Fitting a minibinder to a YlxP-like protein

A tyrosine ends the chain of the YlxP-like protein from Halarsenatibacter silvermanii, offering a partner both a ring to lean on and a hydroxyl for hydrogen bonds. It belongs to a site made mostly of beta strands, rich in valine, alanine and serine. This protein is our target, and the starting design is a helical minibinder of 65 residues.

Target: MRVAAMRMEFFLPGVTSLKEKRMLLQSFKDKVDNDFNVSVSEVENQDLWQRSVIGVASVSSDKNQLEKIFSAIIQRADETHGMELIDRKVNYY

Starting binder: SYMEEFNELDKEIDSPEALALAEEKLEELIRNIIEADYTKKERKAALKIVLMFEAKIRKVEKAMQ

Structure prediction before any mutation:
Amino acid sequence: MRVAAMRMEFFLPGVTSLKEKRMLLQSFKDKVDNDFNVSVSEVENQDLWQRSVIGVASVSSDKNQLEKIFSAIIQRADETHGMELIDRKVNYY
Amino acid sequence: SYMEEFNELDKEIDSPEALALAEEKLEELIRNIIEADYTKKERKAALKIVLMFEAKIRKVEKAMQ
């Protein structure tokens, strides 16, 4: 069994309030949580309007499955309007 | 509790030695979660705590560079 944790840094150029940021991020987090067997949360920049770091973790005995899941989540992030993925990093444990 | 361990490390990660200890504790936390007989929902909740802990470690690690 392996755990993988991915951190995704986002820029949110059109956001003008913390409430607006949270609504946009919650929509993304709900879709990821519903479509993938992962744990997802904002882990950094909670007090900033136009920056966020979203963490995603999953556990599997198959590292290839973890890579496929995270690749699909990255693609979903790239397809999400209002959010620009500016960095990502995966660590395996 | 895991949250108490996280809060304590947040206050004490100010050296390369403290960072190495925090990394070791992160891996122990993950091992314990993997070995626990958790439901799918319980494991997701525990992994959210792992994400917060790991994010703190990586932030401190980056600041030391």

Every structure and binding effect described here is computed, not measured.

The binder's second helix lays L26, I30 and I34 across target M1, V3 and that tyrosine, Y93. Its third helix sets L47 and L51 against the strands, flanked by K44 and E54, which pair with target D33 and R7. Each mutant is compared with the reference, the best design so far, and mutations are always in the binder.

The first mutant combines I30->A, I34->M and L51->Y. The isoleucines cover target M1, V3 and Y93, while L51 lies over target G55, V56 and A57. Computationally, it binds far less favorably than the reference. The new tyrosine hydrogen-bonds to target S39 and S41, and M34 reaches target R2, so added contacts are no guarantee of improvement. The ring may be too bulky for this spot.

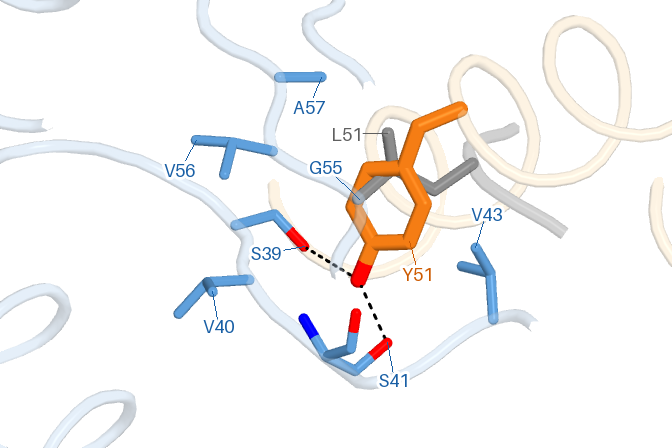
L51->Y beside target S39, S41 and G55 to A57, with the old side chain gray, the new one orange and target residues blue. Here and below, any dashes link polar atoms that lie close in one sampled model; the text goes by what most predictions agree on, which may be fewer bonds.

Next, the binder is altered by L26->Y, E27->I and L51->M. L26 rests on target Y93, which E27 only grazes. The predicted grip loosens sharply, and the binder has no reliable placement from which to read a cause.

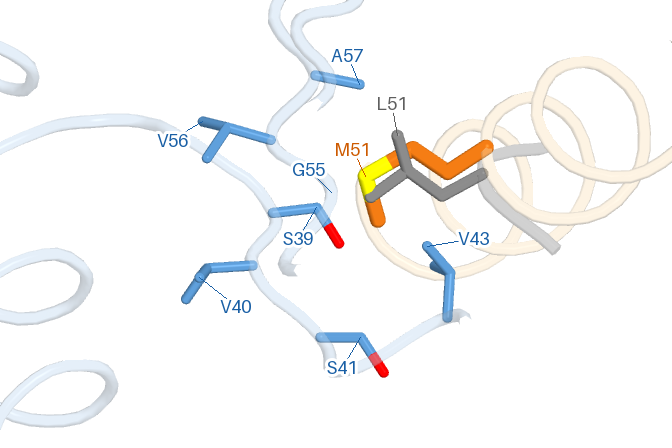
L51->M with target S39 to S41 and G55 to A57.

K48->H and L51->Q replace a lysine that brushes target S39 and V40 and the leucine over the strands. This variant shows essentially unchanged predicted binding, and is not kept. Both new residues hydrogen-bond to target S39, and Q51 also bonds to target S41 while covering the leucine's patch. Those bonds may offset the cost of burying a polar group.

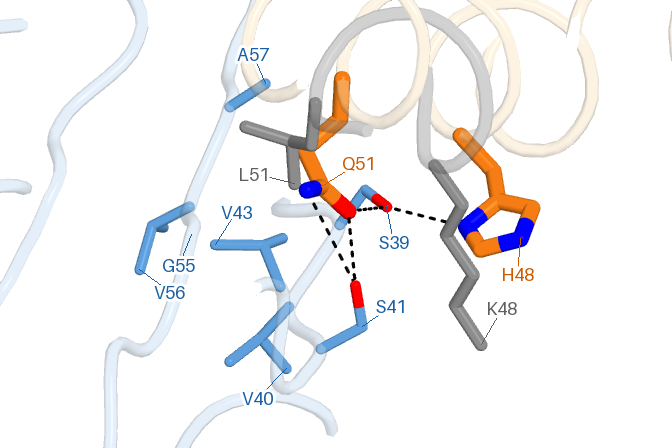
L51->Q and K48->H with target S39 to S41 and G55 to A57.

R43->Y changes an arginine resting on target V59, and L51->E puts an acid at the central leucine's position. In the computation, this binder compares very poorly with the reference. No dependable pose emerges, though burying a charge is a plausible problem.

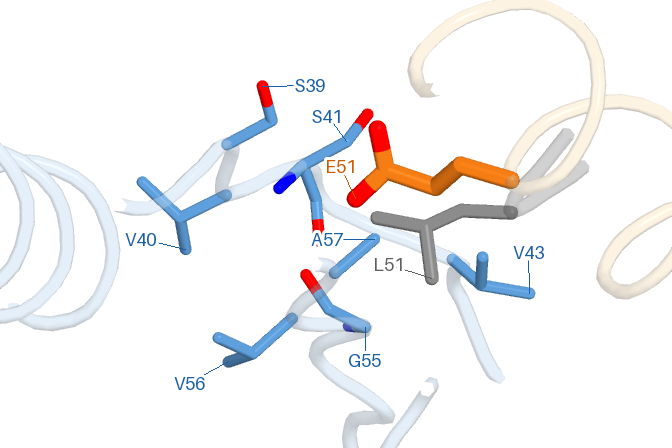
L51->E near target S39, S41, V43 and G55 to A57.

L47->I and R58->K are gentler substitutions. L47 touches target V3 and A57, while R58 lies against the like-charged target R7 and hydrogen-bonds to target Y93. The modelled hold weakens. I47 additionally reaches target S58 and V59, but K58 loses the bond to the tyrosine. That loss, or isoleucine's poorer fit in a helix, could be responsible.

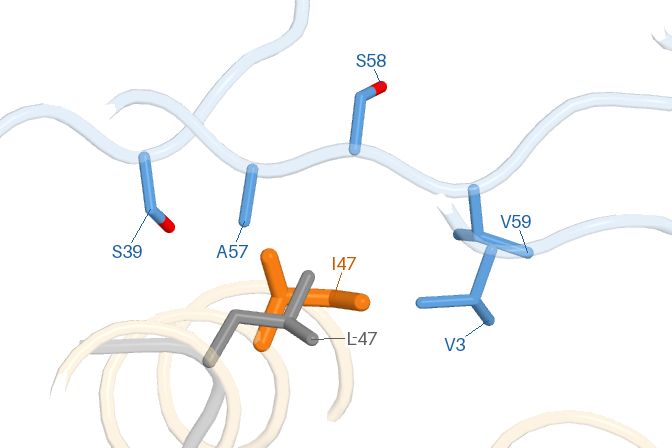
L47->I among target V3, A57, S58 and V59.

I30->Q alters a contact with target V3 and Y93, and K44->Y replaces the lysine paired with target D33. The variant shows greatly reduced predicted binding. Y44 keeps the backbone hydrogen bond to target S39 but cannot form the salt bridge, and Q30 brings an amide to largely nonpolar neighbors. Either could be costly.

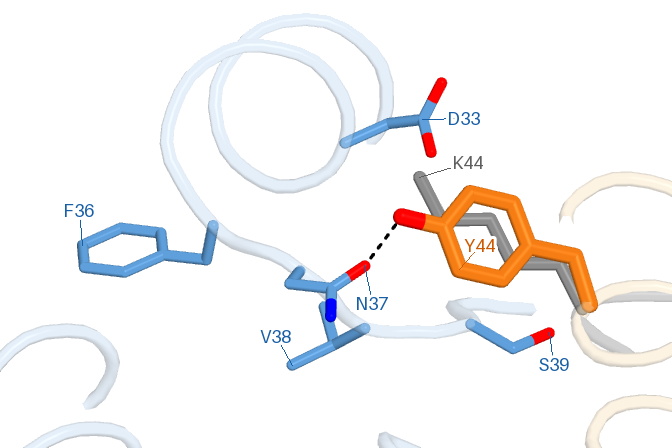
K44->Y with target D33, V38 and S39.

K44->R, L51->F and K59->A change that same lysine, the central leucine and a lysine that skims target E44. The computed binding is far less favorable. R44 preserves the salt bridge and adds bonds to the target backbone, but F51 shifts from target V56 and A57 toward R7 and V43. Binder M52 and A55 lose touch with target V43, suggesting that the ring disturbs how the helix sits.

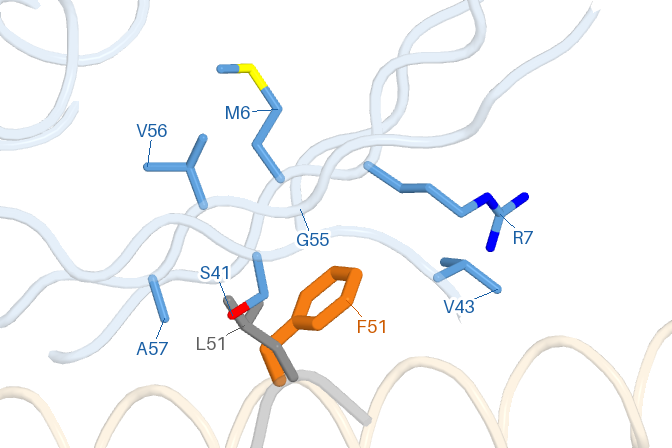
L51->F with target R7, V43 and G55 to A57.

Now the binder takes L26->M, at the contact with target Y93, and L51->E, over the strands. Its predicted grip loosens. M26 still meets the tyrosine, and E51 hydrogen-bonds to target S39, S41 and the backbone of A57. These bonds probably do not repay the cost of stripping water from a carboxylate.

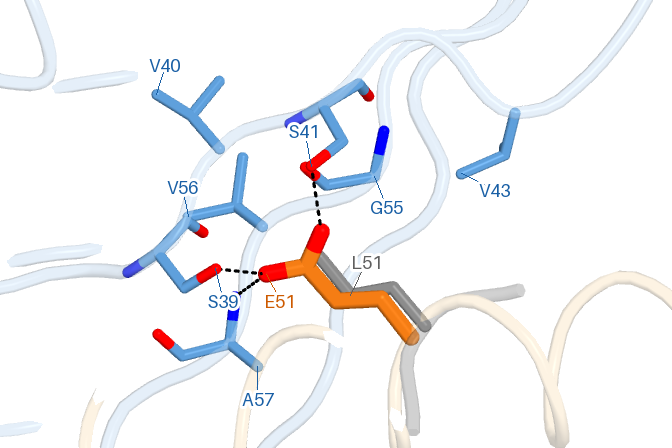
L51->E with target S39, S41 and A57.

L47->Y, K48->E and L51->I replace both leucines touching target A57, plus the lysine near target S39. This variant shows much weaker modelled binding. Y47 trades target A57 for V59, E48 stays peripheral, and I51 covers much the same patch as before. The contacts explain little, though side-chain shape may matter here.

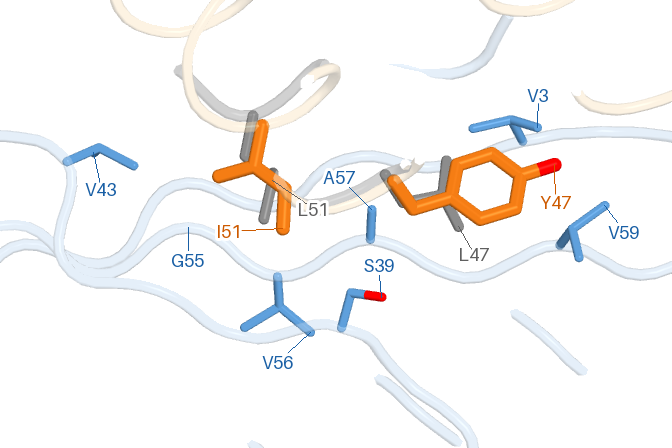
L51->I and L47->Y with target V3, G55 to A57 and V59.

A55->K lengthens a residue sitting on target V43, and K59->R changes the one near target E44. Computationally, this binder performs comparably to the reference, which stays. K55 bonds to the backbone of target V43 and reaches target E44, while R59 finds no lasting partner. This edge seems to have room for a long side chain.

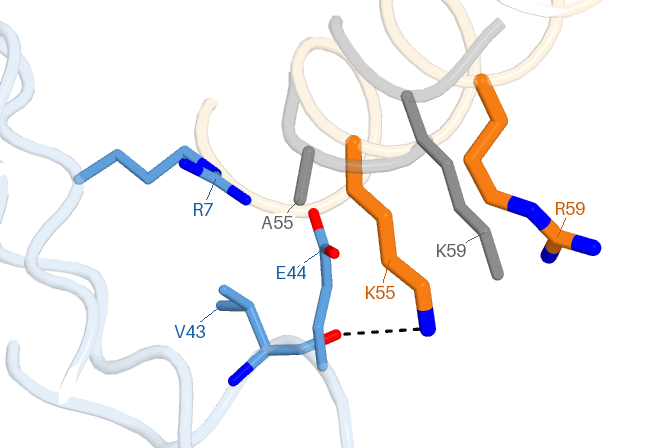
A55->K and K59->R with target R7, V43 and E44.

I30->A, E54->D and R58->M all alter residues touching target Y93, including the glutamate paired with target R7. The predicted grip stays about as it was, and the mutations are left behind. D54 loses the salt bridge but keeps hydrogen bonds to target N91 and Y93, while M58 meets target R7 and K89 without charge repulsion. Losses and gains may cancel. A30 keeps its partners, so alanine is tolerable there in this company.

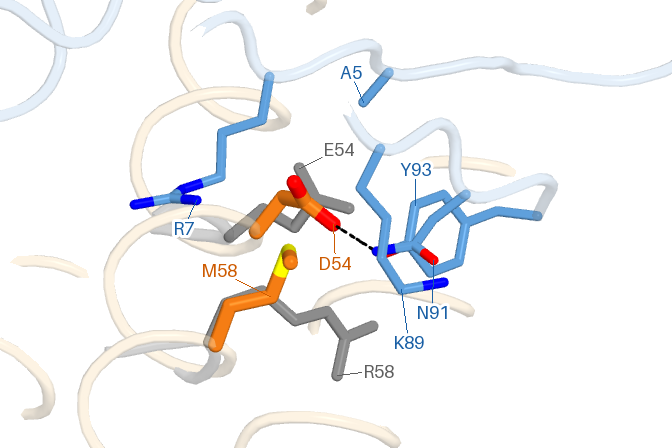
E54->D and R58->M with target R7, K89, N91 and Y93.

I34->L changes the contact with target M1 and V3, L51->V shortens the central leucine, and E54->R reverses the charge facing target R7. The variant shows reduced binding in the prediction. L34 and V51 keep their neighbors, and R54 still bonds to target N91 and Y93, but the salt bridge is gone. That, or valine's shorter reach, may account for the decline.

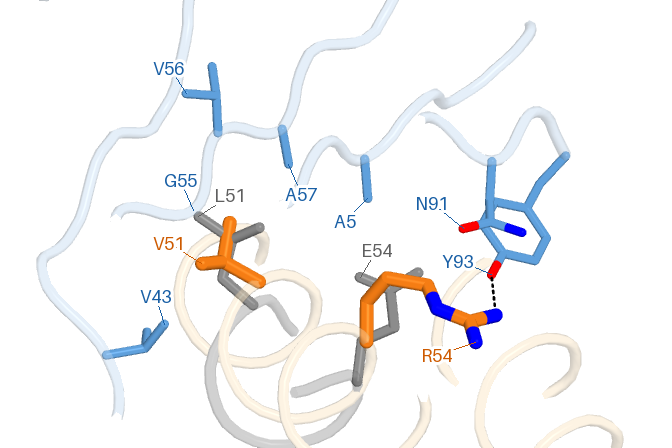
L51->V and E54->R with target G55 to A57, N91 and Y93.

I34->K and K48->L replace the isoleucine on target M1 and V3 and the lysine skirting target S39 and V40. Computationally, this binder compares favorably and becomes the reference. K34 retains its neighbors and adds a hydrogen bond to the backbone of target Y93, while L48 settles on target S39. Elsewhere, binder I33 meets target V3 and V59, and binder R58 pairs with target E44. Lysine may suit the target's negatively charged chain end, but neither mutation can be credited alone.

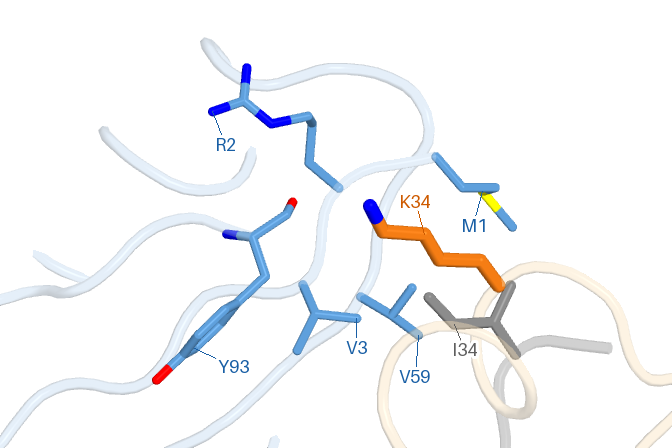
I34->K with target M1, V3 and Y93.

With K34 and L48 carried forward, the binder is altered by I30->L, against target V3 and Y93, and K44->Y, at the salt bridge to target D33. Its modelled grip slackens greatly, leaving no trustworthy pose. Both mutants containing Y44 fare badly, which hints that the charge matters, although both also change position 30.

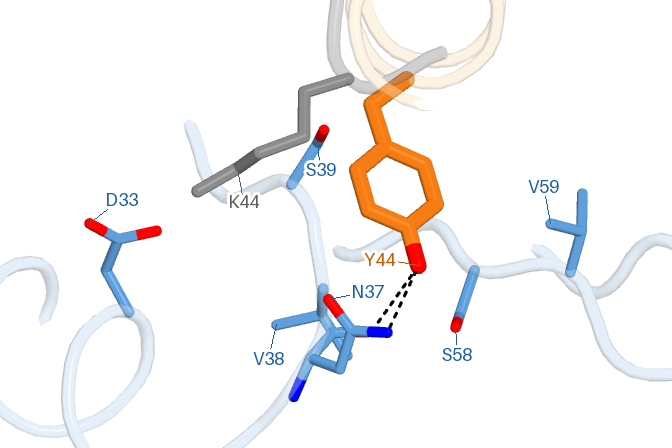
K44->Y near target D33 and N37 to S39.

I30->E and L51->E put acids where nonpolar residues meet target V3 and Y93 and target G55 to A57. The variant shows far poorer predicted binding. Its placement is uncertain, but charges on both of these largely nonpolar patches would be expected to cost a lot.

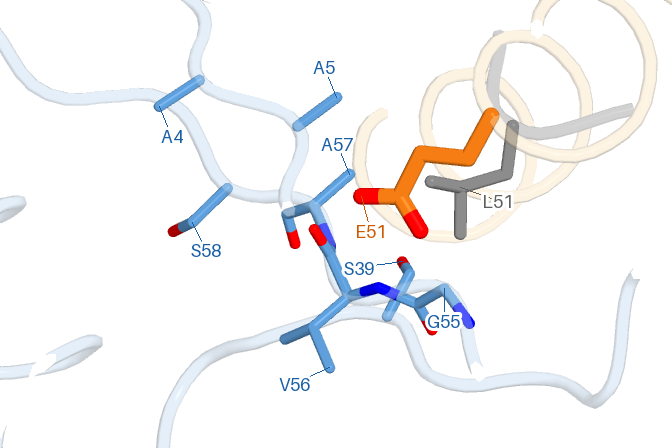
L51->E, with the mutant laid onto the reference's pose, near target S39 and G55 to S58.

E12->Q, in a loop, and V60->I, in the third helix, change residues with no steady target partner, while R43->Q changes one resting on target V59. The computed binding is more favorable, and this mutant becomes the reference. Q43 keeps that contact, and Q12 and I60 stay off the interface. Binder L26 returns to target Y93 as K34 leaves target V3. These small shifts do not clearly explain the gain.

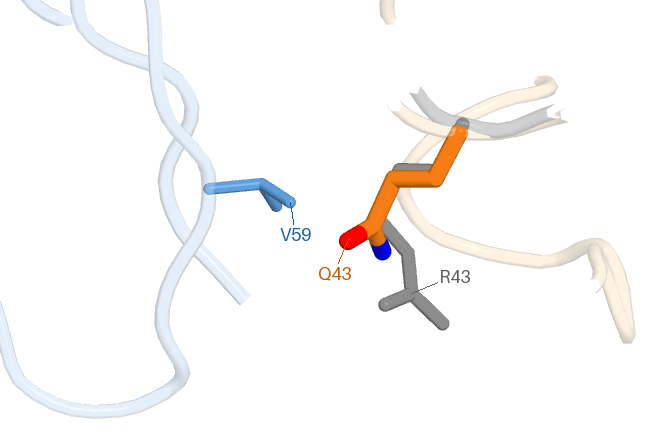
R43->Q beside target V59.

That reference is altered by K44->W, L47->P and A55->I, at contacts with target D33, target A57 and S58, and target V43, respectively. The predicted grip is much looser, with no convincing pose. Proline probably disrupts the third helix, and tryptophan cannot supply the salt bridge.

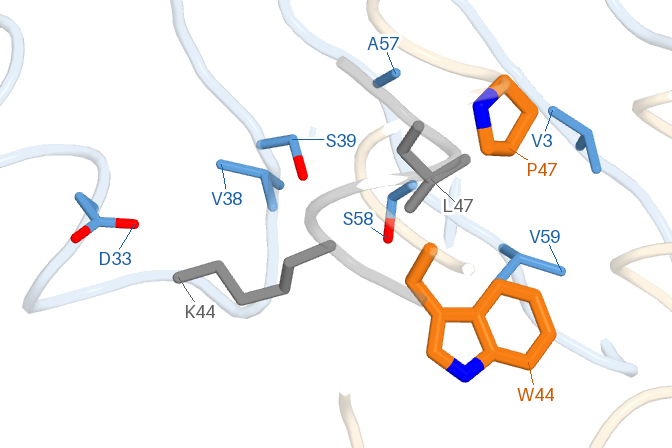
L47->P and K44->W, with the mutant laid onto the reference's pose, near target D33, S39 and A57 to V59.

The best design overall carries E12->Q, I34->K, R43->Q, K48->L and V60->I. It is predicted to bind far better than the start, and its interface is modelled with confidence.

Final binder: SYMEEFNELDKQIDSPEALALAEEKLEELIRNIKEADYTKKEQKAALLIVLMFEAKIRKIEKAMQ

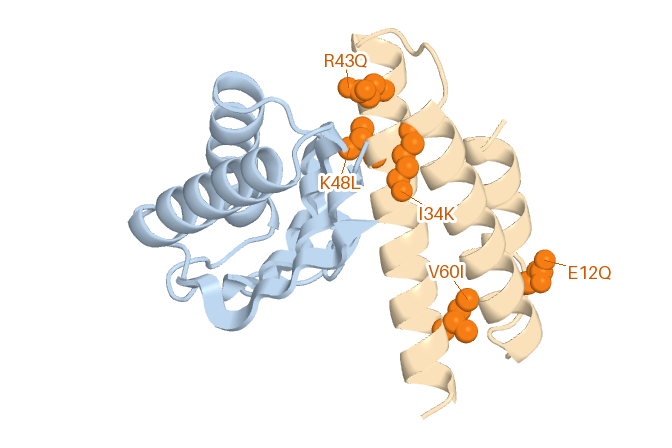
The final complex, with the target pale blue, the binder pale orange and side chains that differ from the start as orange spheres.

For this target, the predictions favor a nonpolar center with polar edges. Leucines at binder positions 47 and 51 cover target G55 to S58, while L26, I30 and I33 supply nonpolar contacts around target V3, V59 and Y93. At one edge, lysine 44 pairs with target D33, and at the other an acid at 54 hydrogen-bonds to target N91 and Y93. Lysine 34, reaching the target's chain end, is favored together with leucine 48, as is glutamine 43 alongside Q12 and I60.

Because the mutations come in groups, the cautions are inferences. The predictions argue against rings at 44, 47 or 51, charge or beta-branching at 51, glutamine or glutamate at 30, and proline in the third helix. Of the replacements for L51, only glutamine, paired with H48, holds level, so extra hydrogen bonds alone are a poor reason to give up that leucine.